# Reading a nanobody's interface with RusA

The starting design is a nanobody modelled against RusA, a crossover junction endodeoxyribonuclease from Coriobacteriales.

Target sequence: MVRRFEVPGRLPGLNEYTRACRSHWAVGAKLKRESTRLVAACARAARVGRFFGPVTVTCRWVERDSRRDLDNVAFGMKFVLDGLVEAGVIGDDDQRHVGGISSEFSIDKRKPRVVVTITGEDMHWRSS

Starting nanobody: EVQLLESGGGEVQPGGSLRLSCAASGFIFSLSDMSWYRQAPGKQREWVSTINVVGVGKYAESVKGRFTISRDNAKNTLYLQMSSLRAEDTAVYYCAKISKGPDYGYGGYRLYWGQGTLVTVKP

A model of the two together, with the target as the first chain:
Amino acid sequence: MVRRFEVPGRLPGLNEYTRACRSHWAVGAKLKRESTRLVAACARAARVGRFFGPVTVTCRWVERDSRRDLDNVAFGMKFVLDGLVEAGVIGDDDQRHVGGISSEFSIDKRKPRVVVTITGEDMHWRSS
Amino acid sequence: EVQLLESGGGEVQPGGSLRLSCAASGFIFSLSDMSWYRQAPGKQREWVSTINVVGVGKYAESVKGRFTISRDNAKNTLYLQMSSLRAEDTAVYYCAKISKGPDYGYGGYRLYWGQGTLVTVKP
């Protein structure tokens, strides 16, 4: 089973989140909460539903330009996973629920975004 | 499955130091906030410290300035450096992973614990 949704714009990268956390714990907590809520809202609006078996989460990070390093950008996977749990798409971010994560990168000056693809096996079909 | 295995506990004199370790598996350690809790005999389990994914630590008032939380993401290992130990620090120390739901209320999160490691500060 495969589901896909988009998050418009960009999520905070590693550098931005580090600065927020080092400024004050509460500033980092707010940035995390806001980013998590945005992902969850987008997942709910796209009606992605729920996966009961393990999933692979793939993010295509569509950046406006190449100024942010790839590792900095891919850190946003933290907020994607937290958002999927918050939206009830997956039950937890442990390896029983998330079997893999993957990042892909592209540039689109006009429409920066994150394309989230969730690929799962339907393991709950095997319970009576 | 989430597995957490604490080690490094033992007996120590007041004013002494210990370093606890926690080997973690079954989740993406580098993307998880991690915590230490402790439970003294006859008392409720209490929060000690949390470290976020970028290495910033937060501490209970009772341990500030004496304990340092750290992590090594390459080794999937959480640490607690304890110094200036006191008798009231005697407890079983637990490594913990918190998974939170959207509401942060009761039932909105799940805690995973290790088996714990005993720290005894001799009187």

Numbering runs sequentially along each chain and follows no antibody scheme. The binder's CDR2 loop rests against target Tyr17, Cys21, Trp25 and Phe75. CDR1 meets target Lys78, Asp94, Gln95 and Ile101, while CDR3 makes polar contacts with the target's acidic run from Asp92 to Asp94.

However plausible they seem, all structures and binding effects here are predictions, not measurements. Each mutant is built from and compared with the working design, the best one so far.

## CDR2 and the aromatic patch

Together, V53I and V54W cause a large predicted loss of affinity. Both valines lay against target Tyr17 and Phe75, with Val54 also meeting target Thr18 and Cys21. The mutant cannot be placed reliably. The added bulk may not fit, though neither change can be blamed alone.

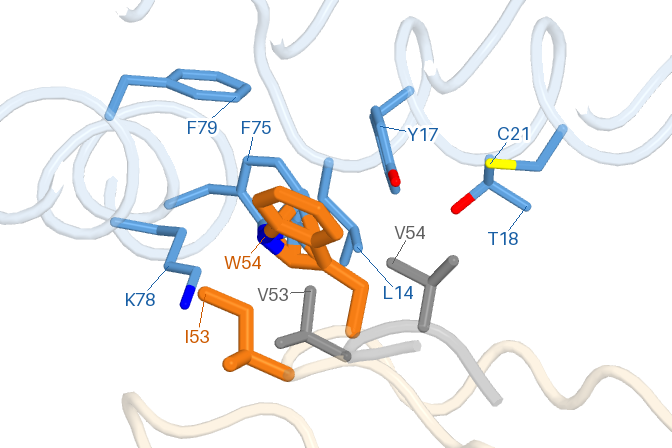
V53I and V54W near target Tyr17, Cys21 and Phe75, with old side chains gray, new ones orange and target residues blue. Each close-up shows one of several predicted models, with close polar atoms joined by dashes; the description keeps to bonds found in a majority of the models.

With V54R alone, predicted affinity falls sharply. Again no dependable binding arrangement emerges. Arginine is long and charged, and this largely nonpolar patch probably suits a compact hydrophobic residue better.

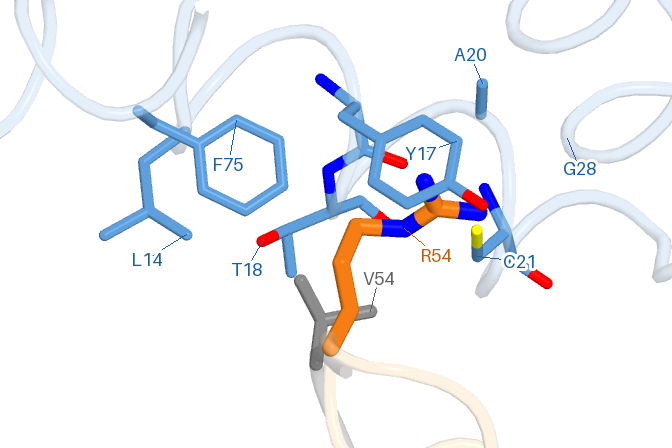
V54R, overlaid on the earlier design's position, near target Tyr17, Thr18, Cys21 and Phe75.

## CDR1 and accompanying CDR3 positions

Predicted binding is greatly reduced by L31I with R110K. Binder residue 31 keeps its backbone hydrogen bond to target Lys78, but its packing moves from that lysine to target Leu81. Binder Val53 also loses target Tyr17, while Val54 gains target Leu14. Neither side chain at 110 holds a steady contact, so isoleucine's branching near the backbone may be what shifts the fit.

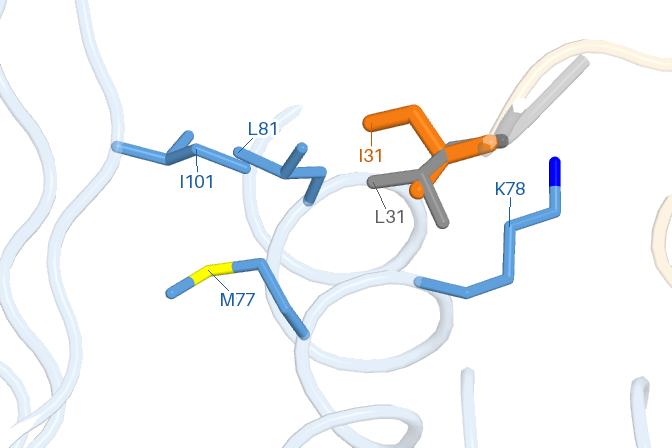
L31I beside target Met77, Lys78, Leu81 and Ile101.

F27R brings a large predicted loss. The binder's phenylalanine lay against target Asp94, where arginine might seem a natural partner, yet the mutant finds no reliable placement. The ring may help shape CDR1.

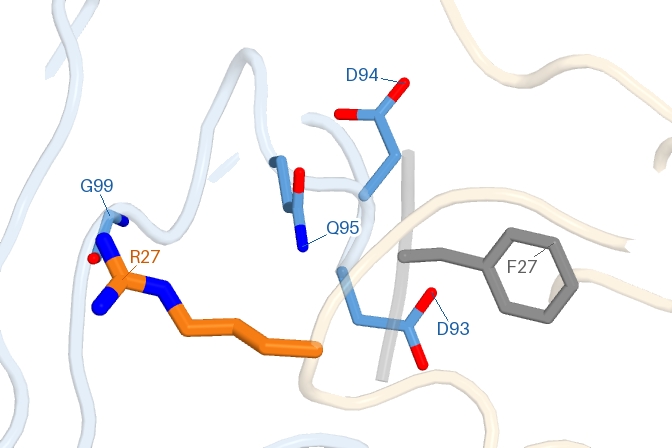
F27R, overlaid on the earlier design's position, near target Asp93, Asp94 and Gln95.

When F27S is paired with P102R, predicted affinity falls. Serine only grazes target Asp94 and Gln95, and neighbouring binder Ile28 loses target Ile101, again suggesting a supporting role for the ring. The new Arg102 hydrogen-bonds to the backbone of target Ala87, apparently too little to compensate. The starting sequence remains the working design.

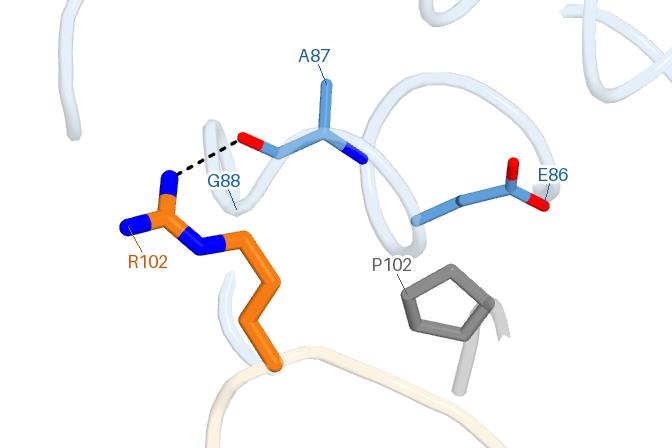
P102R near target Glu86, Ala87 and Gly88, with the old binder superimposed on the new arrangement.

## Around target Glu86 and Trp25

K100H yields a predicted gain in affinity. Lysine only brushed target Val85, whereas histidine rests against target Glu86 and hydrogen-bonds to it. Its shorter, polar ring seems better placed to meet this helix. Binder Arg110 also gains a salt bridge to target Asp92 and a hydrogen bond to the backbone of target Gly91. K100H is carried forward.

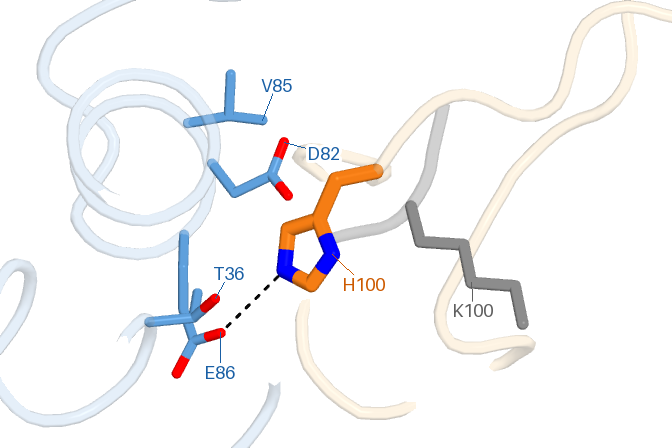
K100H among target Thr36, Asp82, Val85 and Glu86.

Predicted binding is essentially unchanged by T50L. The binder's threonine touched target Trp25, and leucine makes no lasting contact, suggesting that this interaction contributes little. Thr50 stays.

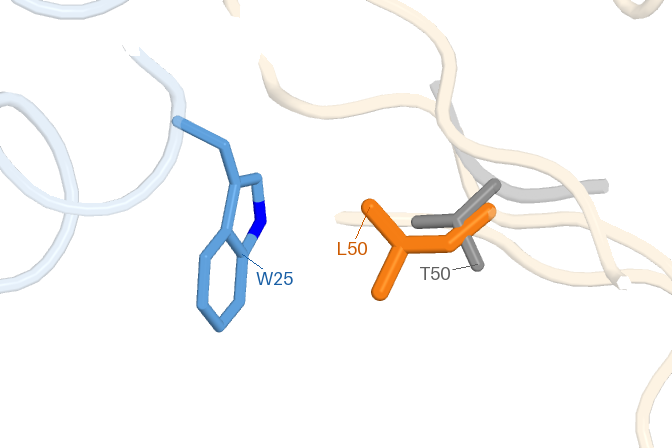
T50L beside target Trp25.

Combining H100P with D103G improves predicted binding. Proline gives up histidine's hydrogen bond but nestles against target Asp82, Val85 and Asp93. Binder Asp103 had no steady partner, but now the backbones of Gly103 and Tyr104 bond to target Glu86. Tyr104 also meets target Asp82, and binder Val53 reaches target Lys78.

Proline may brace the loop while glycine lets it turn closely and removes a negative charge near an acidic surface. Their contributions cannot be separated, and both enter the working design.

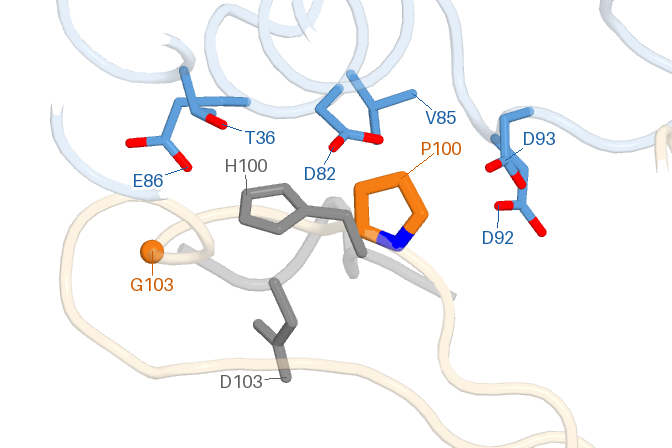
H100P and D103G near target Asp82, Val85, Glu86 and Asp93.

Predicted affinity falls steeply with P100Y and G103D. Tyrosine trades proline's packing for a hydrogen bond to target Lys32. Binder residues 103 and 104 lose their backbone bonds to target Glu86, and binder Tyr106 leaves target Arg37. New hydrogen bonds, including one from binder Ser99 to target Asp92, seem a poor exchange for a closely seated loop.

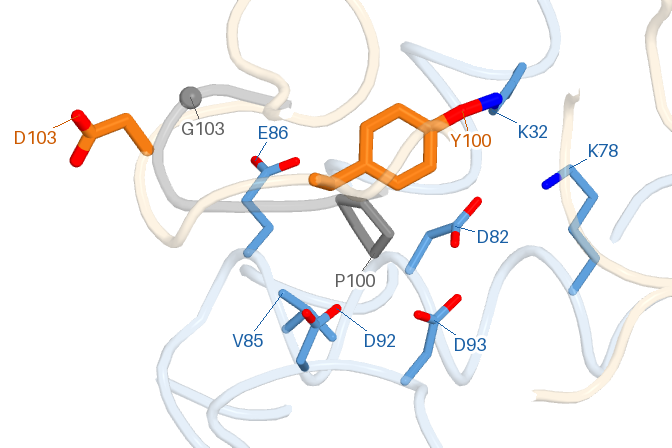
P100Y and G103D near target Lys32, Asp82, Val85 and Glu86.

With G101R and P102R, predicted affinity rises. Like the residues they replace, the arginines merely skim the target around Glu86. The backbone of binder Gly105 gains a bond to that glutamate, although binder Glu1 loses its salt bridge to target Arg96 and Leu31 its packing against target Lys78. Positive charge near an acidic surface may help, as may a subtly reshaped loop, but the contacts do not settle this. Both changes are kept.

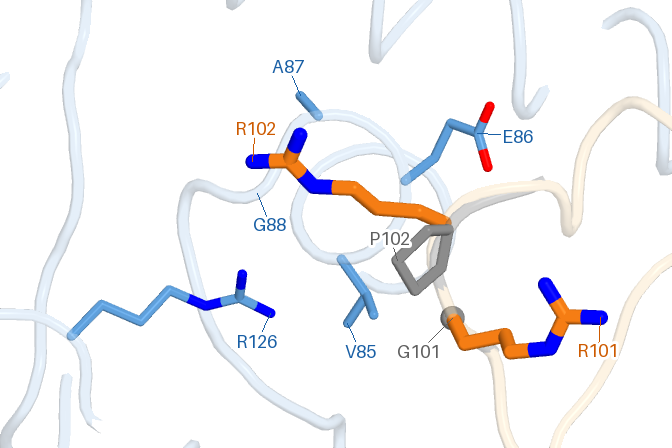
G101R and P102R near target Val85, Glu86 and Gly88.

## CDR3 along the acidic surface

P100R with G105D produces a large predicted loss. Arg100 forms a salt bridge with target Glu86 but sits near the like charge of target Lys32. Asp105 loses the backbone bonds that glycine made to target Arg37 and Glu86, and binder Gly103 and Tyr104 release Glu86 too. The salt bridge apparently cannot replace this network.

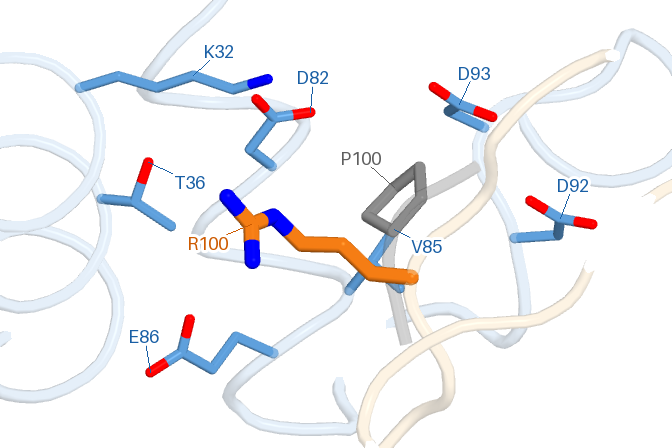
P100R among target Lys32, Asp82, Val85 and Glu86.

R110N leaves predicted binding about the same. The salt bridge to target Asp92 disappears and asparagine finds no steady partner, so that bridge appears dispensable. The working design retains Arg110.

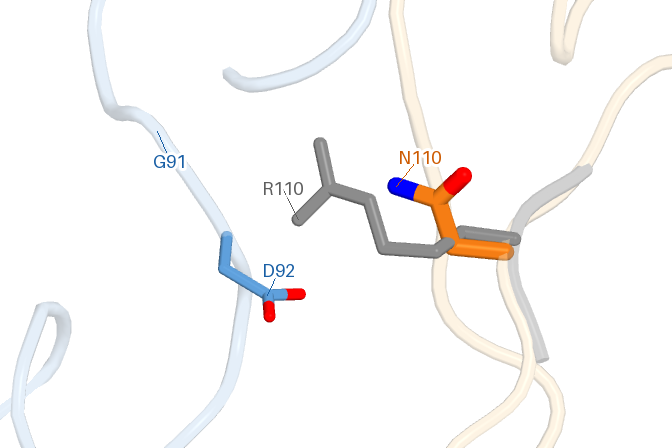
R110N beside target Gly91 and Asp92.

For P100R with G105K, predicted binding is strongly reduced. Arg100 again pairs with target Glu86, while Lys105 scarcely reaches it. The loop's backbone bonds to Glu86 vanish, as does binder Tyr104's contact with target Asp82, despite new contacts from binder Arg102. Opposite charges at 105 fare alike, which could reflect a need for glycine, the shared loss of proline, or both.

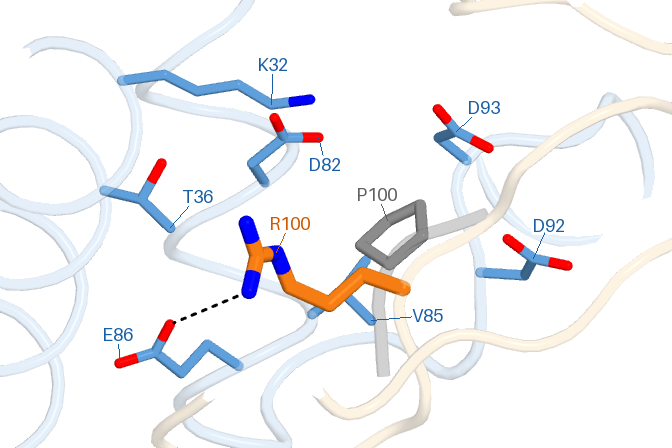
P100R near target Asp82, Val85, Glu86 and Asp93.

## The flanks near target Asp92 and Arg22

G26H and K97R together lower predicted affinity. Binder residue 26 keeps its backbone bond to target Gln95, and Arg97 bridges to target Asp92 as well as Asp93, lysine's partner. However, binder Arg110 loses its bridge to Asp92, Tyr112 its packing there, and Pro100 its contact with target Asp82. The larger side chain may displace its neighbours, though a cost from replacing glycine is also possible.

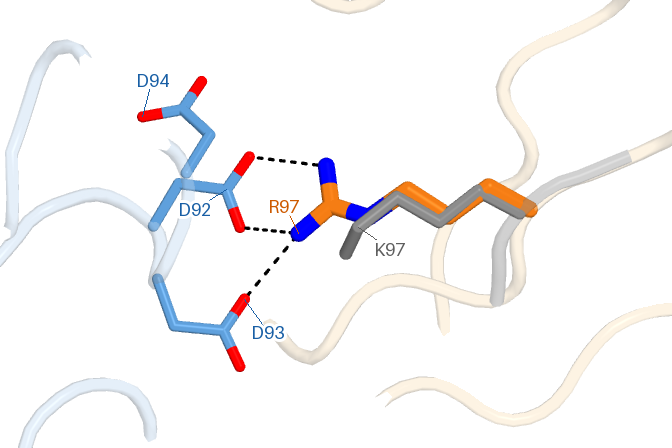
K97R beside target Asp92, Asp93 and Asp94.

A large predicted loss follows V56D with G105D. Binder residue 56 exchanges nonpolar contact with target Cys21 and Trp25 for a salt bridge to target Arg22. Asp105 has no steady contact, binder Tyr104 loses target Asp82 and Glu86, and Gly103 switches to bonding with Glu86's backbone. Either loop could account for the loss.

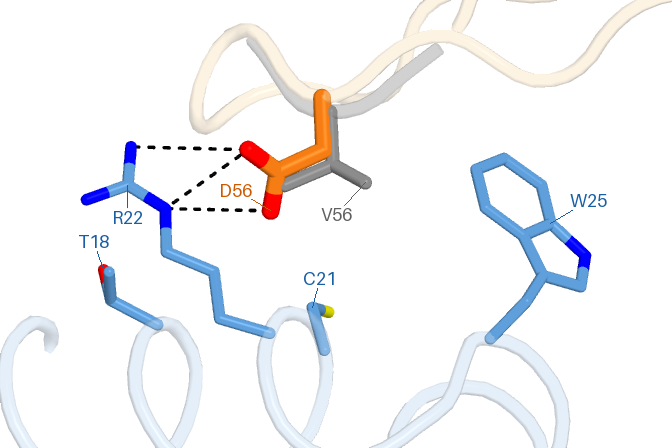
V56D near target Cys21, Arg22 and Trp25.

Predicted affinity falls with S32I and R110Y. Binder residue 32 makes only glancing contact with target Asp93 either way, and Tyr110 forfeits the bridge to target Asp92. Since R110N lost that bridge at no evident cost, a likelier cause is indirect: binder Gly103 and Tyr104 lose their bonds to target Glu86, and Tyr104 leaves target Asp82.

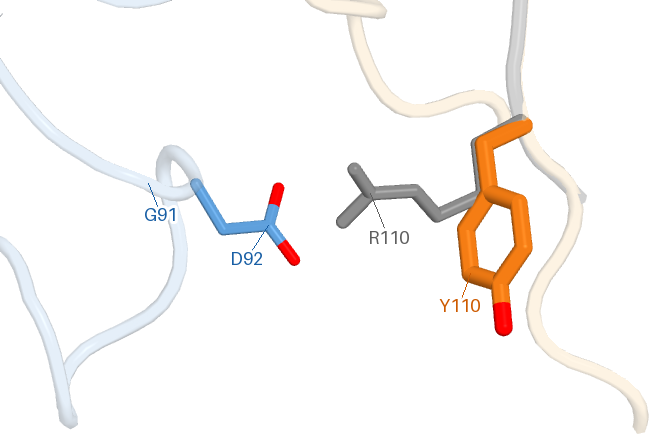
R110Y beside target Gly91 and Asp92.

## The whole interface

The best design carries K100P, G101R, P102R and D103G, all in CDR3, and its predicted binding is greatly improved over the start.

Final nanobody: EVQLLESGGGEVQPGGSLRLSCAASGFIFSLSDMSWYRQAPGKQREWVSTINVVGVGKYAESVKGRFTISRDNAKNTLYLQMSSLRAEDTAVYYCAKISPRRGYGYGGYRLYWGQGTLVTVKP

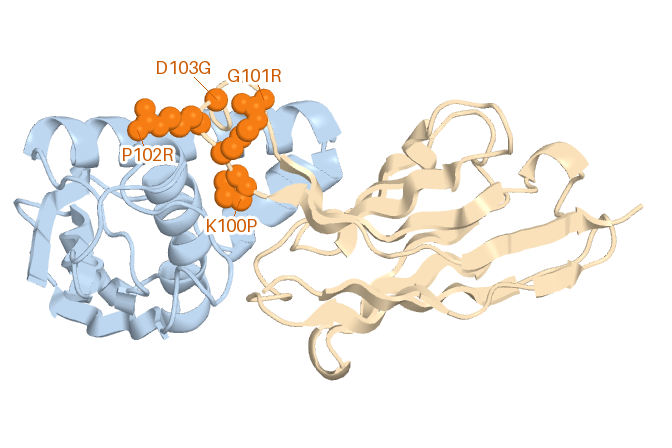
The final complex, with the target pale blue, the binder pale orange and side chains that differ from the start as orange spheres.

The predictions favor a CDR3 whose backbone lies close to target Glu86. That arrangement features proline at binder position 100, glycines at 103 and 105, and Tyr104 against target Asp82. Arginines at 101 and 102 help as a pair.

Elsewhere, they favor keeping compact hydrophobic residues at binder positions 53, 54 and 56 against the aromatic patch, Phe27 and Leu31 in CDR1, and Lys97 opposite target Asp93, though several of these were changed only in pairs. Binder positions 50 and 110 each tolerate a substitution. The changes to avoid are bulk or charge at 54, removal of the ring at 27, and new salt bridges that come at the expense of packing or of the loop's backbone hydrogen bonds.